Target: HTH marR-type domain-containing protein from Alteromonadaceae: MADSTDTFSKIAVLQKLLLSSKIANKRMDEVFSEIDLKKSSFEVLAALLNAAPEYALTPNKLMELTHITSGSMTTRIDKLSKKGWVERISNSSDKRSIKVALTDSGRSVIESAVAKHEEAVDKLLGNLTDKEQQRLLKLLCKLTD

Starting antibody Fv, numbered sequentially along each chain (H: heavy, L: light; target residues unprefixed): VH: EVQLVESGGGLVQPGKSLKLSCEASGFLVEYQGMHWVRQAPGRGLESVAYISYFGILKKYADAVKGRFTVSRDNAKNLLFLQMNILKSEDTAMYYCARQEYKRSYWGQGTMVTVSS VL: DIQMTQSPSSLPASLGDRVTINCQASQDIGDDLNWYQQKPGKAPKLLIYYASNLADGVPSRFSGSGSGRDSSFTISSLESEDIGSYYCQQKDNGFLTFGPGTKLEIK

Computed backbone of the complex, before any changes:
Amino acid sequence: MADSTDTFSKIAVLQKLLLSSKIANKRMDEVFSEIDLKKSSFEVLAALLNAAPEYALTPNKLMELTHITSGSMTTRIDKLSKKGWVERISNSSDKRSIKVALTDSGRSVIESAVAKHEEAVDKLLGNLTDKEQQRLLKLLCKLTD
Amino acid sequence: EVQLVESGGGLVQPGKSLKLSCEASGFLVEYQGMHWVRQAPGRGLESVAYISYFGILKKYADAVKGRFTVSRDNAKNLLFLQMNILKSEDTAMYYCARQEYKRSYWGQGTMVTVSS
Amino acid sequence: DIQMTQSPSSLPASLGDRVTINCQASQDIGDDLNWYQQKPGKAPKLLIYYASNLADGVPSRFSGSGSGRDSSFTISSLESEDIGSYYCQQKDNGFLTFGPGTKLEIK
């Protein structure tokens, strides 16, 4: 019998892709859980942090950047406001509309979260060299084309 | 192969400005946390600036806050350090660096001398 | 802001000696501490990551240990190529903080 450890299988590739996606999601969920932050909350706060120096955006701009629906965005802003991480302020360019702004506490939370997320990605891929990561990316791009 | 090459150092008078560049190859700076670290002659390493993946977060040493700005040009794969209101204390070798979970990459540095 | 200290600042040693360098942080940093070597005229090189793990290609005579505020770095048997400066390094929300360094010299 030929040594089956040297033989690849299309099914084995599919199974490793699915497992790898599950592991990656689990590691990212662990990062967000450690800082008590949902992924959608991370995306909103990160968009606000990237809007320096005001750290404020309208809900419409937040929806555009995060792909969160209008109803879900209102709920998300309410939850973040209750945690003291954002506040609603008047829009200086249109006083009939509002902007959502980071508080000092919210800014501290998202700055830590961005750094932790970056470290988690580095760890997840840490067993692959830069060359191997580039090769994997090329293969994944071909797969989804 | 990952390589980092700093440029833009030189002799400059106090109060003037200088912009350092770091050309990266073998990876895309947009997707990596990047650092500027300096070393005064005969002294230790001092981190100066950090910029996260996608440029979402930037941080600076207290000694340079308000004077230095880290930025990048993703299309050209360049990292920058804009240094304004230079002081003699800023005289150092300036390195750009990439540090991740179990690897780090450093350039050979570019020397900045601030002297009247 | 987290401050780092190192001891000793200068360490003369003989070939074959066991050498230990200590690092202290101003607050608990867990095992989030790296050790760097810088040879004269060269860029720093990562030796130890997360307190105790050898970076790729680093000889097994190098080791690290510690947690919390106190960490140490050891060379089990000093070789002439180990001359240089050694820095502990901490990362806080992406920003790096280095210890002041230890200059290792052959007696």

All structures and outcomes here are computational predictions, not measurements.

## Variant 1

H:Y53S/H:R103H is a far poorer predicted binder than the starting design, which remains the baseline. In CDR-H2, H:Y53 lies against V114, H117 and E118 on a target helix, hydrogen-bonding to H117 and, through its backbone, to E118. H:R103 in CDR-H3 hydrogen-bonds to the backbone of G126. The variant has no reliable modelled placement, perhaps because both replacements are too short to maintain these side-chain contacts.

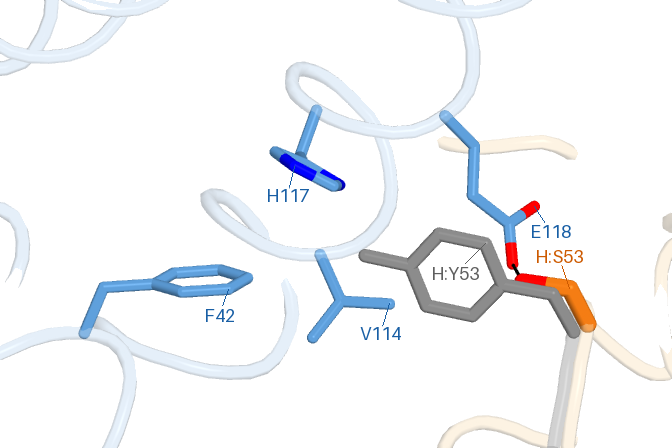
H:Y53S beside F42, V114, H117 and E118, with the old side chain gray, the new one orange and target residues blue. Dashes in these pictures mark polar contacts in a single prediction; the discussion ignores those that don't recur across predictions.

## Variant 2

With H:F27V/H:I56L, the modelled interface deteriorates sharply. H:F27 in CDR-H1 only grazes Q134, while H:I56 in CDR-H2 rests on the hydrophobic L49 and V114. No dependable complex emerges, and the contacts do not explain so large a loss. Removing the phenylalanine ring might unsettle CDR-H1, but the mutations are not tested separately.

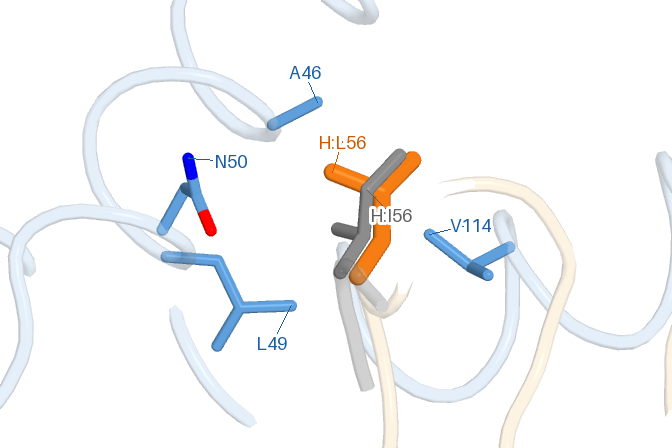
H:I56L with target residues A46, L49, N50 and V114.

## Variant 3

H:I56W/H:R98K leaves predicted binding about the same, and the baseline stays. Tryptophan gives up L49, keeps V114 and reaches F42, A46 and N50, so this patch has room for a large ring. In CDR-H3, lysine preserves the salt bridge that H:R98 makes with D130, suggesting that either positive side chain can serve.

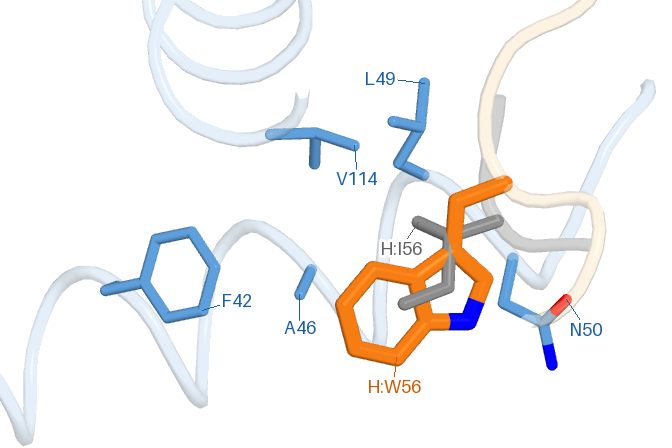
H:I56W among F42, A46, L49, N50 and V114.

## Variant 4

H:L28I/H:Q32Y/H:G33S/H:K102R is predicted to weaken binding and is dropped. In CDR-H1, H:28 has no persistent target contact in either form, and H:32 stays marginal. H:S33 keeps the glycine's backbone hydrogen bond to E118 and adds one from its hydroxyl, while H:R102 reproduces the lysine's contacts with G126 and N127. However, H:Y53 loses its backbone bond to E118, so the new bond may come at the expense of the existing fit.

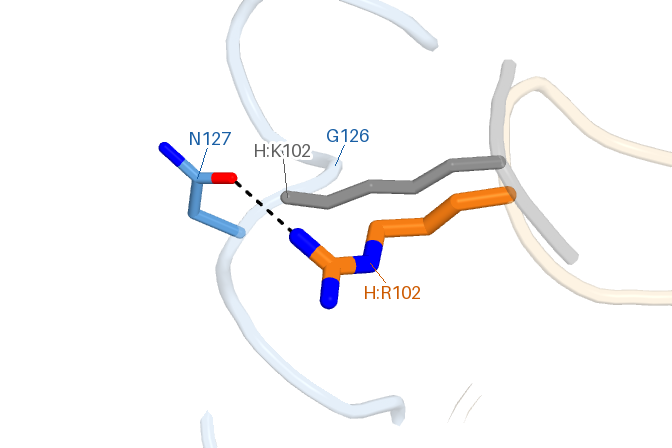
H:K102R next to G126 and N127.

## Variant 5

H:S52L/H:R98E is much less likely to bind, by the model, which finds no convincing arrangement for it. Glutamate replaces the salt-bridge partner of D130 with a like charge, a plausible source of repulsion. H:S52 in CDR-H2 only brushes V114 and E118, but a leucine there could also crowd the helix.

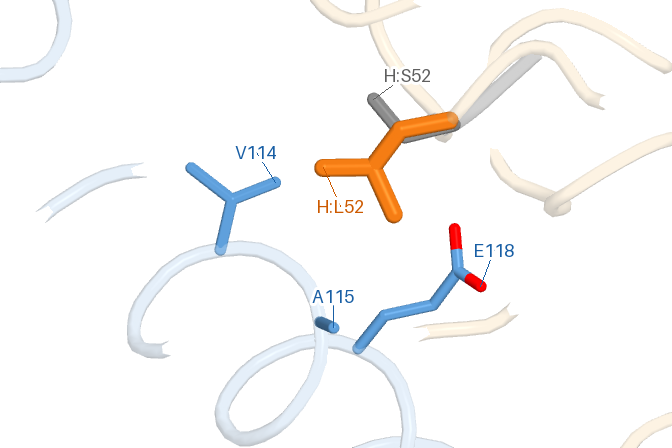
H:S52L near V114, A115 and E118, with the variant laid onto the earlier design's pose.

## Variant 6

H:K102S/L:K91N is expected to hurt badly. H:K102 lies against G126 and hydrogen-bonds to N127, a reach serine probably cannot match. L:K91 in CDR-L3 has only a glancing contact with E119. The variant cannot be placed with confidence, and the loss of positive charge facing an acidic surface may contribute.

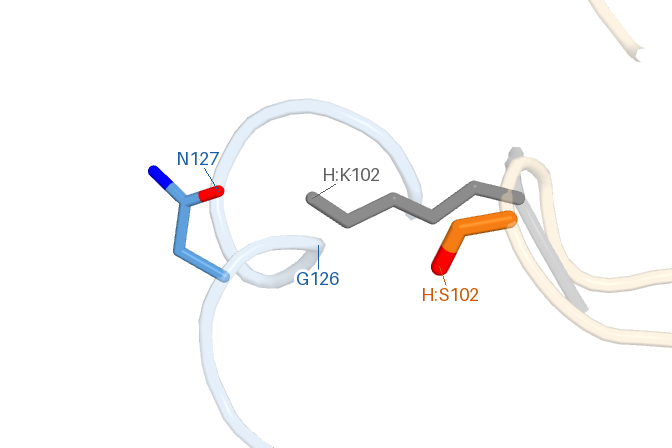
H:K102S near G126 and N127, with the variant laid onto the earlier design's pose.

## Variant 7

The modelled interface deteriorates greatly with H:Y53N/H:Y101R, leaving no trustworthy complex. Asparagine can hydrogen-bond but lacks the broad ring that H:Y53 lays across V114, H117 and E118. H:Y101 in CDR-H3 rests on D122 and K123, where arginine would meet a like charge as well as an opposite one. Either lost ring could be responsible.

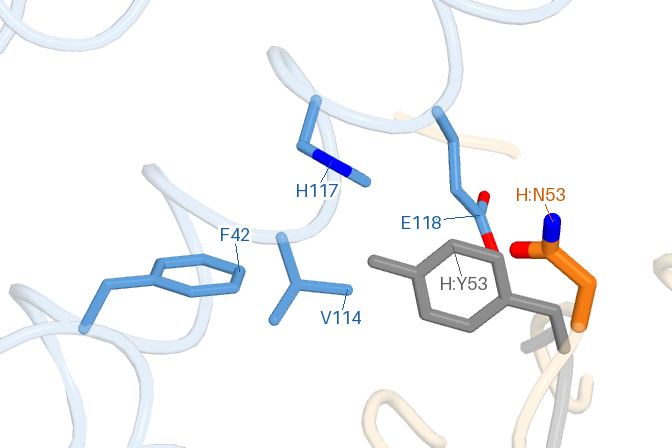
H:Y53N with F42, V114, H117 and E118.

## Variant 8

H:E100D/H:K102R is predicted to strengthen binding and becomes the baseline. H:E100 presses against D122 and sits near D130, both acidic. The shorter aspartate stays near both but no longer presses on D122 in this model, which may ease an unfavorable approach. H:R102 retains the G126 and N127 contacts. Elsewhere, H:R103 gains packing on T129, and framework residue H:V2 leaves D130. H:K102R also appears in the weaker variant 4, so its own contribution is uncertain.

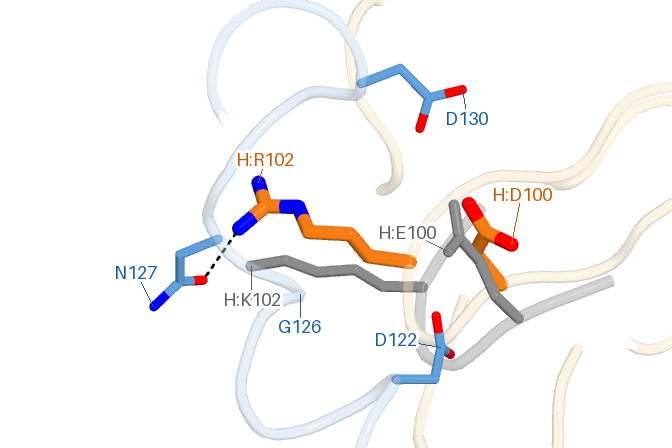
H:E100D/H:K102R with D122, G126, N127 and D130.

## Variant 9

H:Y53K/H:Y101M is a much poorer predicted binder than the new baseline. Besides the H:Y53 contacts, it disturbs H:Y101, which now packs on D122, K123 and G126 and makes a backbone hydrogen bond to D122. No reliable binding mode remains. Flexible chains appear to replace these flat rings poorly, even though lysine could in principle pair with E118.

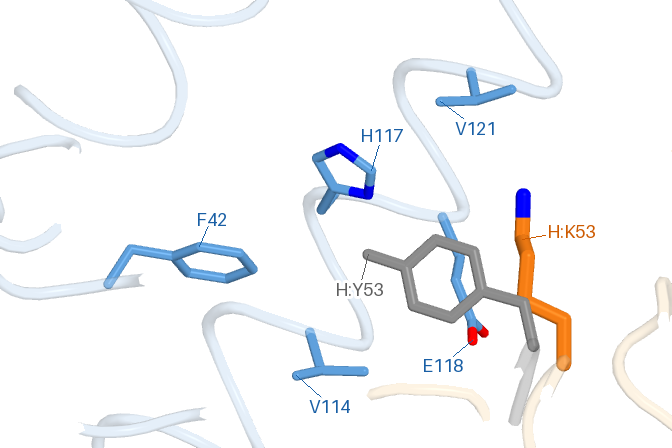
H:Y53K beside F42, V114, H117, E118 and V121.

## Variant 10

H:L57I/H:R103L is predicted to weaken binding severely. In CDR-H2, isoleucine extends the leucine's contact with E111 to V114 and A115. Meanwhile H:R103, which in the baseline hydrogen-bonds to the backbones of G126 and L128 and rests on T129, becomes a leucine that only skims L128, D130 and Q133. The lost bonds are the likelier cause, since a hydrocarbon side chain cannot satisfy backbone carbonyls.

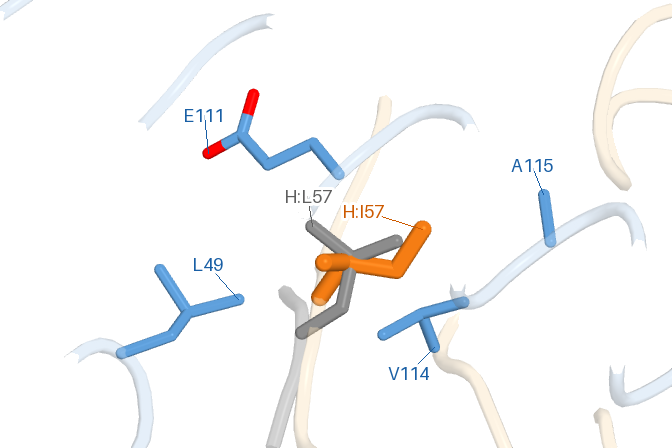
H:L57I with L49, E111, V114 and A115.

## Variant 11

By the model, H:G33K/H:Y101E is far less likely to bind, and its position on the target is unresolved. H:G33 comes close enough to E118 for a backbone hydrogen bond, so a lysine may not fit despite its complementary charge. Glutamate at H:101 removes the ring and puts another acid beside D122.

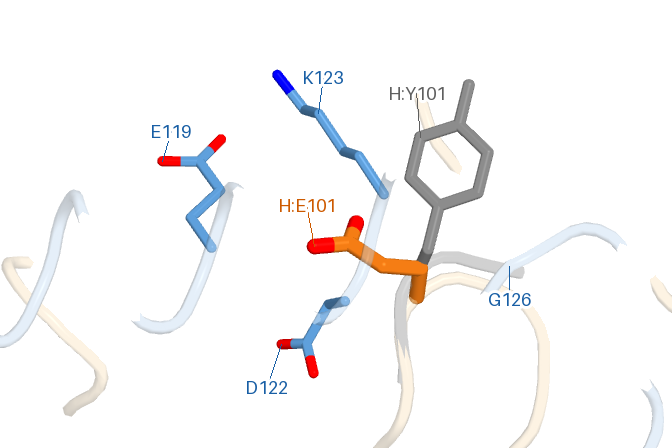
H:Y101E near E119, D122, K123 and G126.

## Variant 12

With H:L57M/L:D32R, the modelled interface improves, and both mutations are carried forward. L:D32 in CDR-L1 sits close to the like-charged E119, and arginine turns that pairing into a salt bridge. Methionine keeps the E111 contact and adds V114, which H:I56 relinquishes. H:K59 also gains a salt bridge with E111, and H:V2 returns to D130. Better charge matching is a reasonable explanation, though neither mutation is isolated.

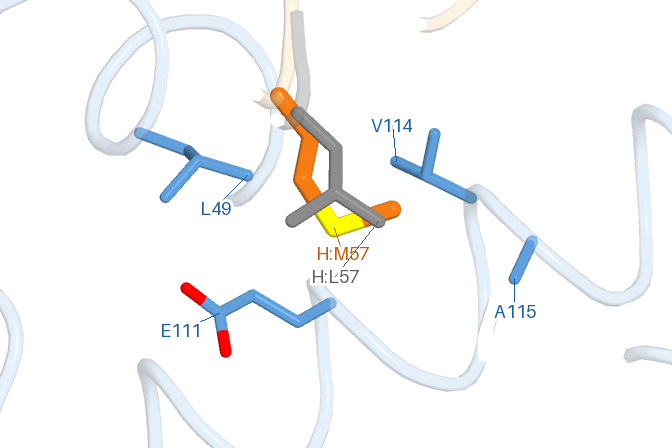
H:L57M with L49, E111, V114 and A115.

## Variant 13

L:S52K/L:L96A is expected to hurt, so the baseline stands. Neither L:52 in CDR-L2 nor L:96 in CDR-L3 contacts the target consistently, before or after mutation. The contacts therefore offer no explanation, and any effect is presumably indirect.

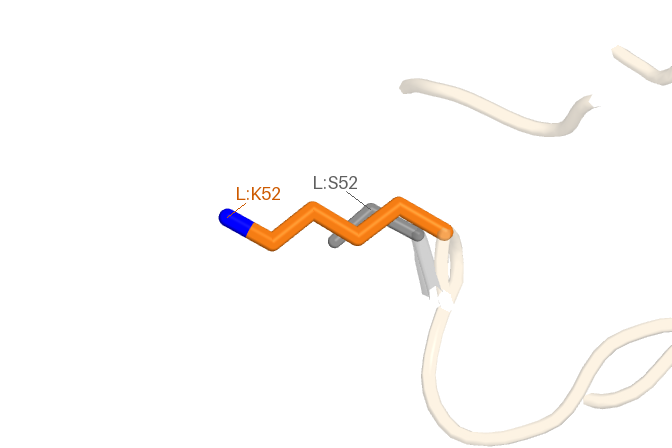
L:S52K, with no target residue close enough to be drawn.

## Variant 14

H:G26S/H:G33Y/H:Y50R/H:D100N makes a far poorer predicted binder. H:26 in CDR-H1 loses its backbone hydrogen bond to Q134. H:Y33 packs on E118 and hydrogen-bonds to it, replacing the glycine's backbone bond, but arginine at H:50 in CDR-H2 loses the tyrosine's bond to E118 and finds no stable partner.

H:N100 removes a negative charge near D122 and D130, and H:Y101 regains contact with G126 and a backbone bond to D122. Against that, H:Y53 loses V114 and its bond to H117, and H:V2 loses D130. Disruption around E118 may outweigh any benefit of neutralizing H:100.

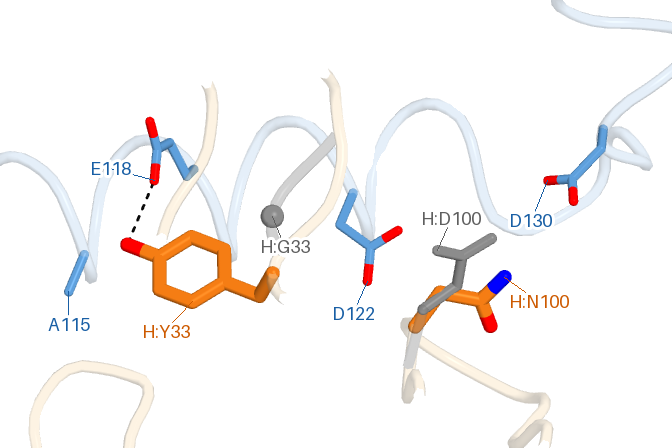
H:D100N and H:G33Y with A115, E118, D122 and D130.

## Variant 15

H:I56Y/L:G94N is predicted to weaken binding and is not kept. Tyrosine trades L49 for A46, N50 and V114. In CDR-L3, asparagine packs on A115, which the glycine only grazed, and hydrogen-bonds to E118, while L:N93 also reaches A115. Yet H:Y53 loses its backbone bond to E118, as in variant 4. Because the larger tryptophan is tolerated in variant 3, bulk at H:56 alone is a doubtful explanation, and a disturbed fit around E118 seems more plausible.

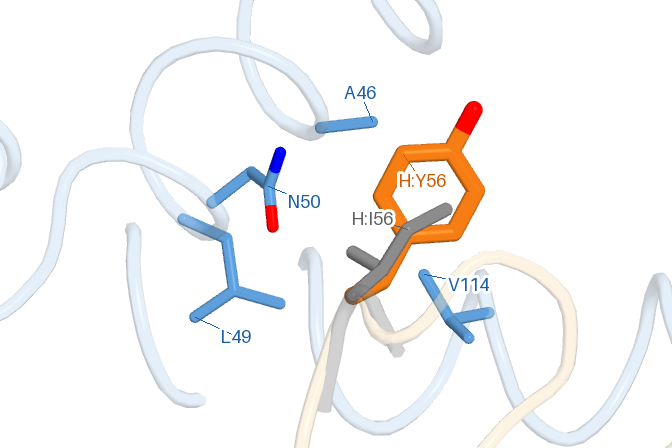
H:I56Y beside A46, L49, N50 and V114.

## Variant 16

H:K58Q/H:Q99L/L:D92N/L:L96A is expected to help and becomes the baseline. H:Q99 in CDR-H3 loses a faint contact with D122, and none of the new side chains, including H:Q58 in CDR-H2 and L:N92 in CDR-L3, touches the target steadily. H:Y50 gains packing on E118, while H:G33 loses its backbone bond to E118 and H:R102 leaves G126. These shifts do not clearly explain the gain, which may come from loop shape. L:L96A also occurs in the weaker variant 13 and cannot be credited alone.

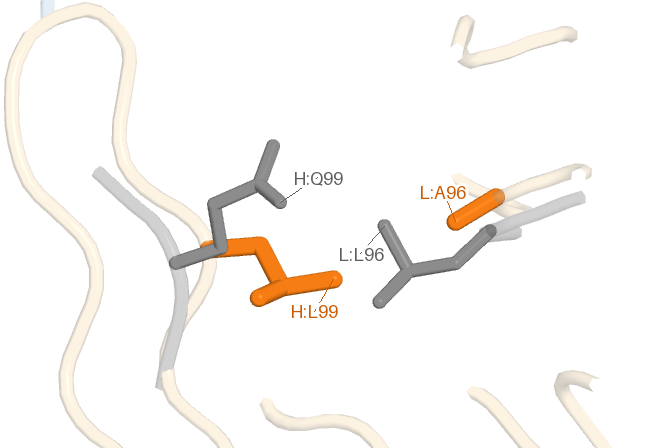
H:Q99L and L:L96A, with no target residue close enough to be drawn.

## The design and its interface

Variant 16 is the best design overall, a far better predicted binder than the start, with a confidently modelled interface. It carries H:L57M/H:K58Q/H:Q99L/H:E100D/H:K102R and L:D32R/L:D92N/L:L96A.

Final sequence: VH: EVQLVESGGGLVQPGKSLKLSCEASGFLVEYQGMHWVRQAPGRGLESVAYISYFGIMQKYADAVKGRFTVSRDNAKNLLFLQMNILKSEDTAMYYCARLDYRRSYWGQGTMVTVSS VL: DIQMTQSPSSLPASLGDRVTINCQASQDIGDRLNWYQQKPGKAPKLLIYYASNLADGVPSRFSGSGSGRDSSFTISSLESEDIGSYYCQQKNNGFATFGPGTKLEIK

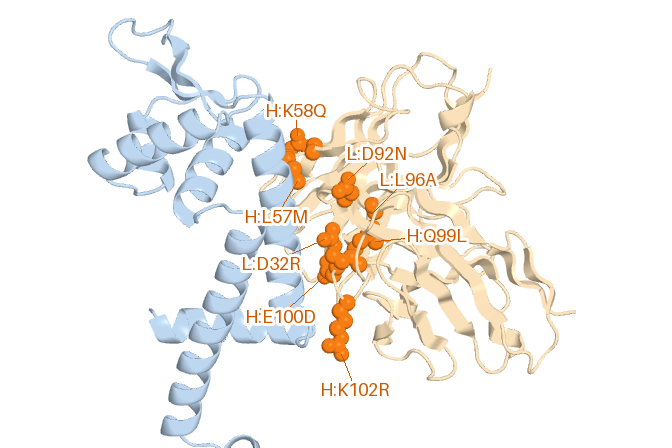
The whole final complex, with the target pale blue, the binder pale orange and side chains that differ from the start as orange spheres.

The predictions favor tyrosines along the target helix running through E118. H:Y53 covers V114, H117 and E118, H:Y50 hydrogen-bonds to E118, and H:Y101 lies on D122 and K123. Every variant replacing one of them fares much worse, although always alongside other mutations. Nearby, hydrophobic side chains suit H:56, against L49, and H:57, against E111, V114 and A115.

The acidic surface favors well-placed positive charges and hydrogen-bond donors. H:R98 pairs with D130, where lysine also appears acceptable, and H:K59 pairs with E111. H:R102 bonds to N127, H:R103 to the backbones of G126 and L128, and H:Y105 to D130. L:D32R removes an acid beside E119, but its salt bridge is not evident in the final model, where L:Y50 hydrogen-bonds to that residue. H:D100 still sits near D122 and D130, again touching D122, and neutralizing it alone is untested.

The predictions argue against acids at H:98 or H:101, shortening H:102 or H:103, and enlarging H:G33. Above all, they favor preserving the fit of H:Y53 over adding new partners for E118.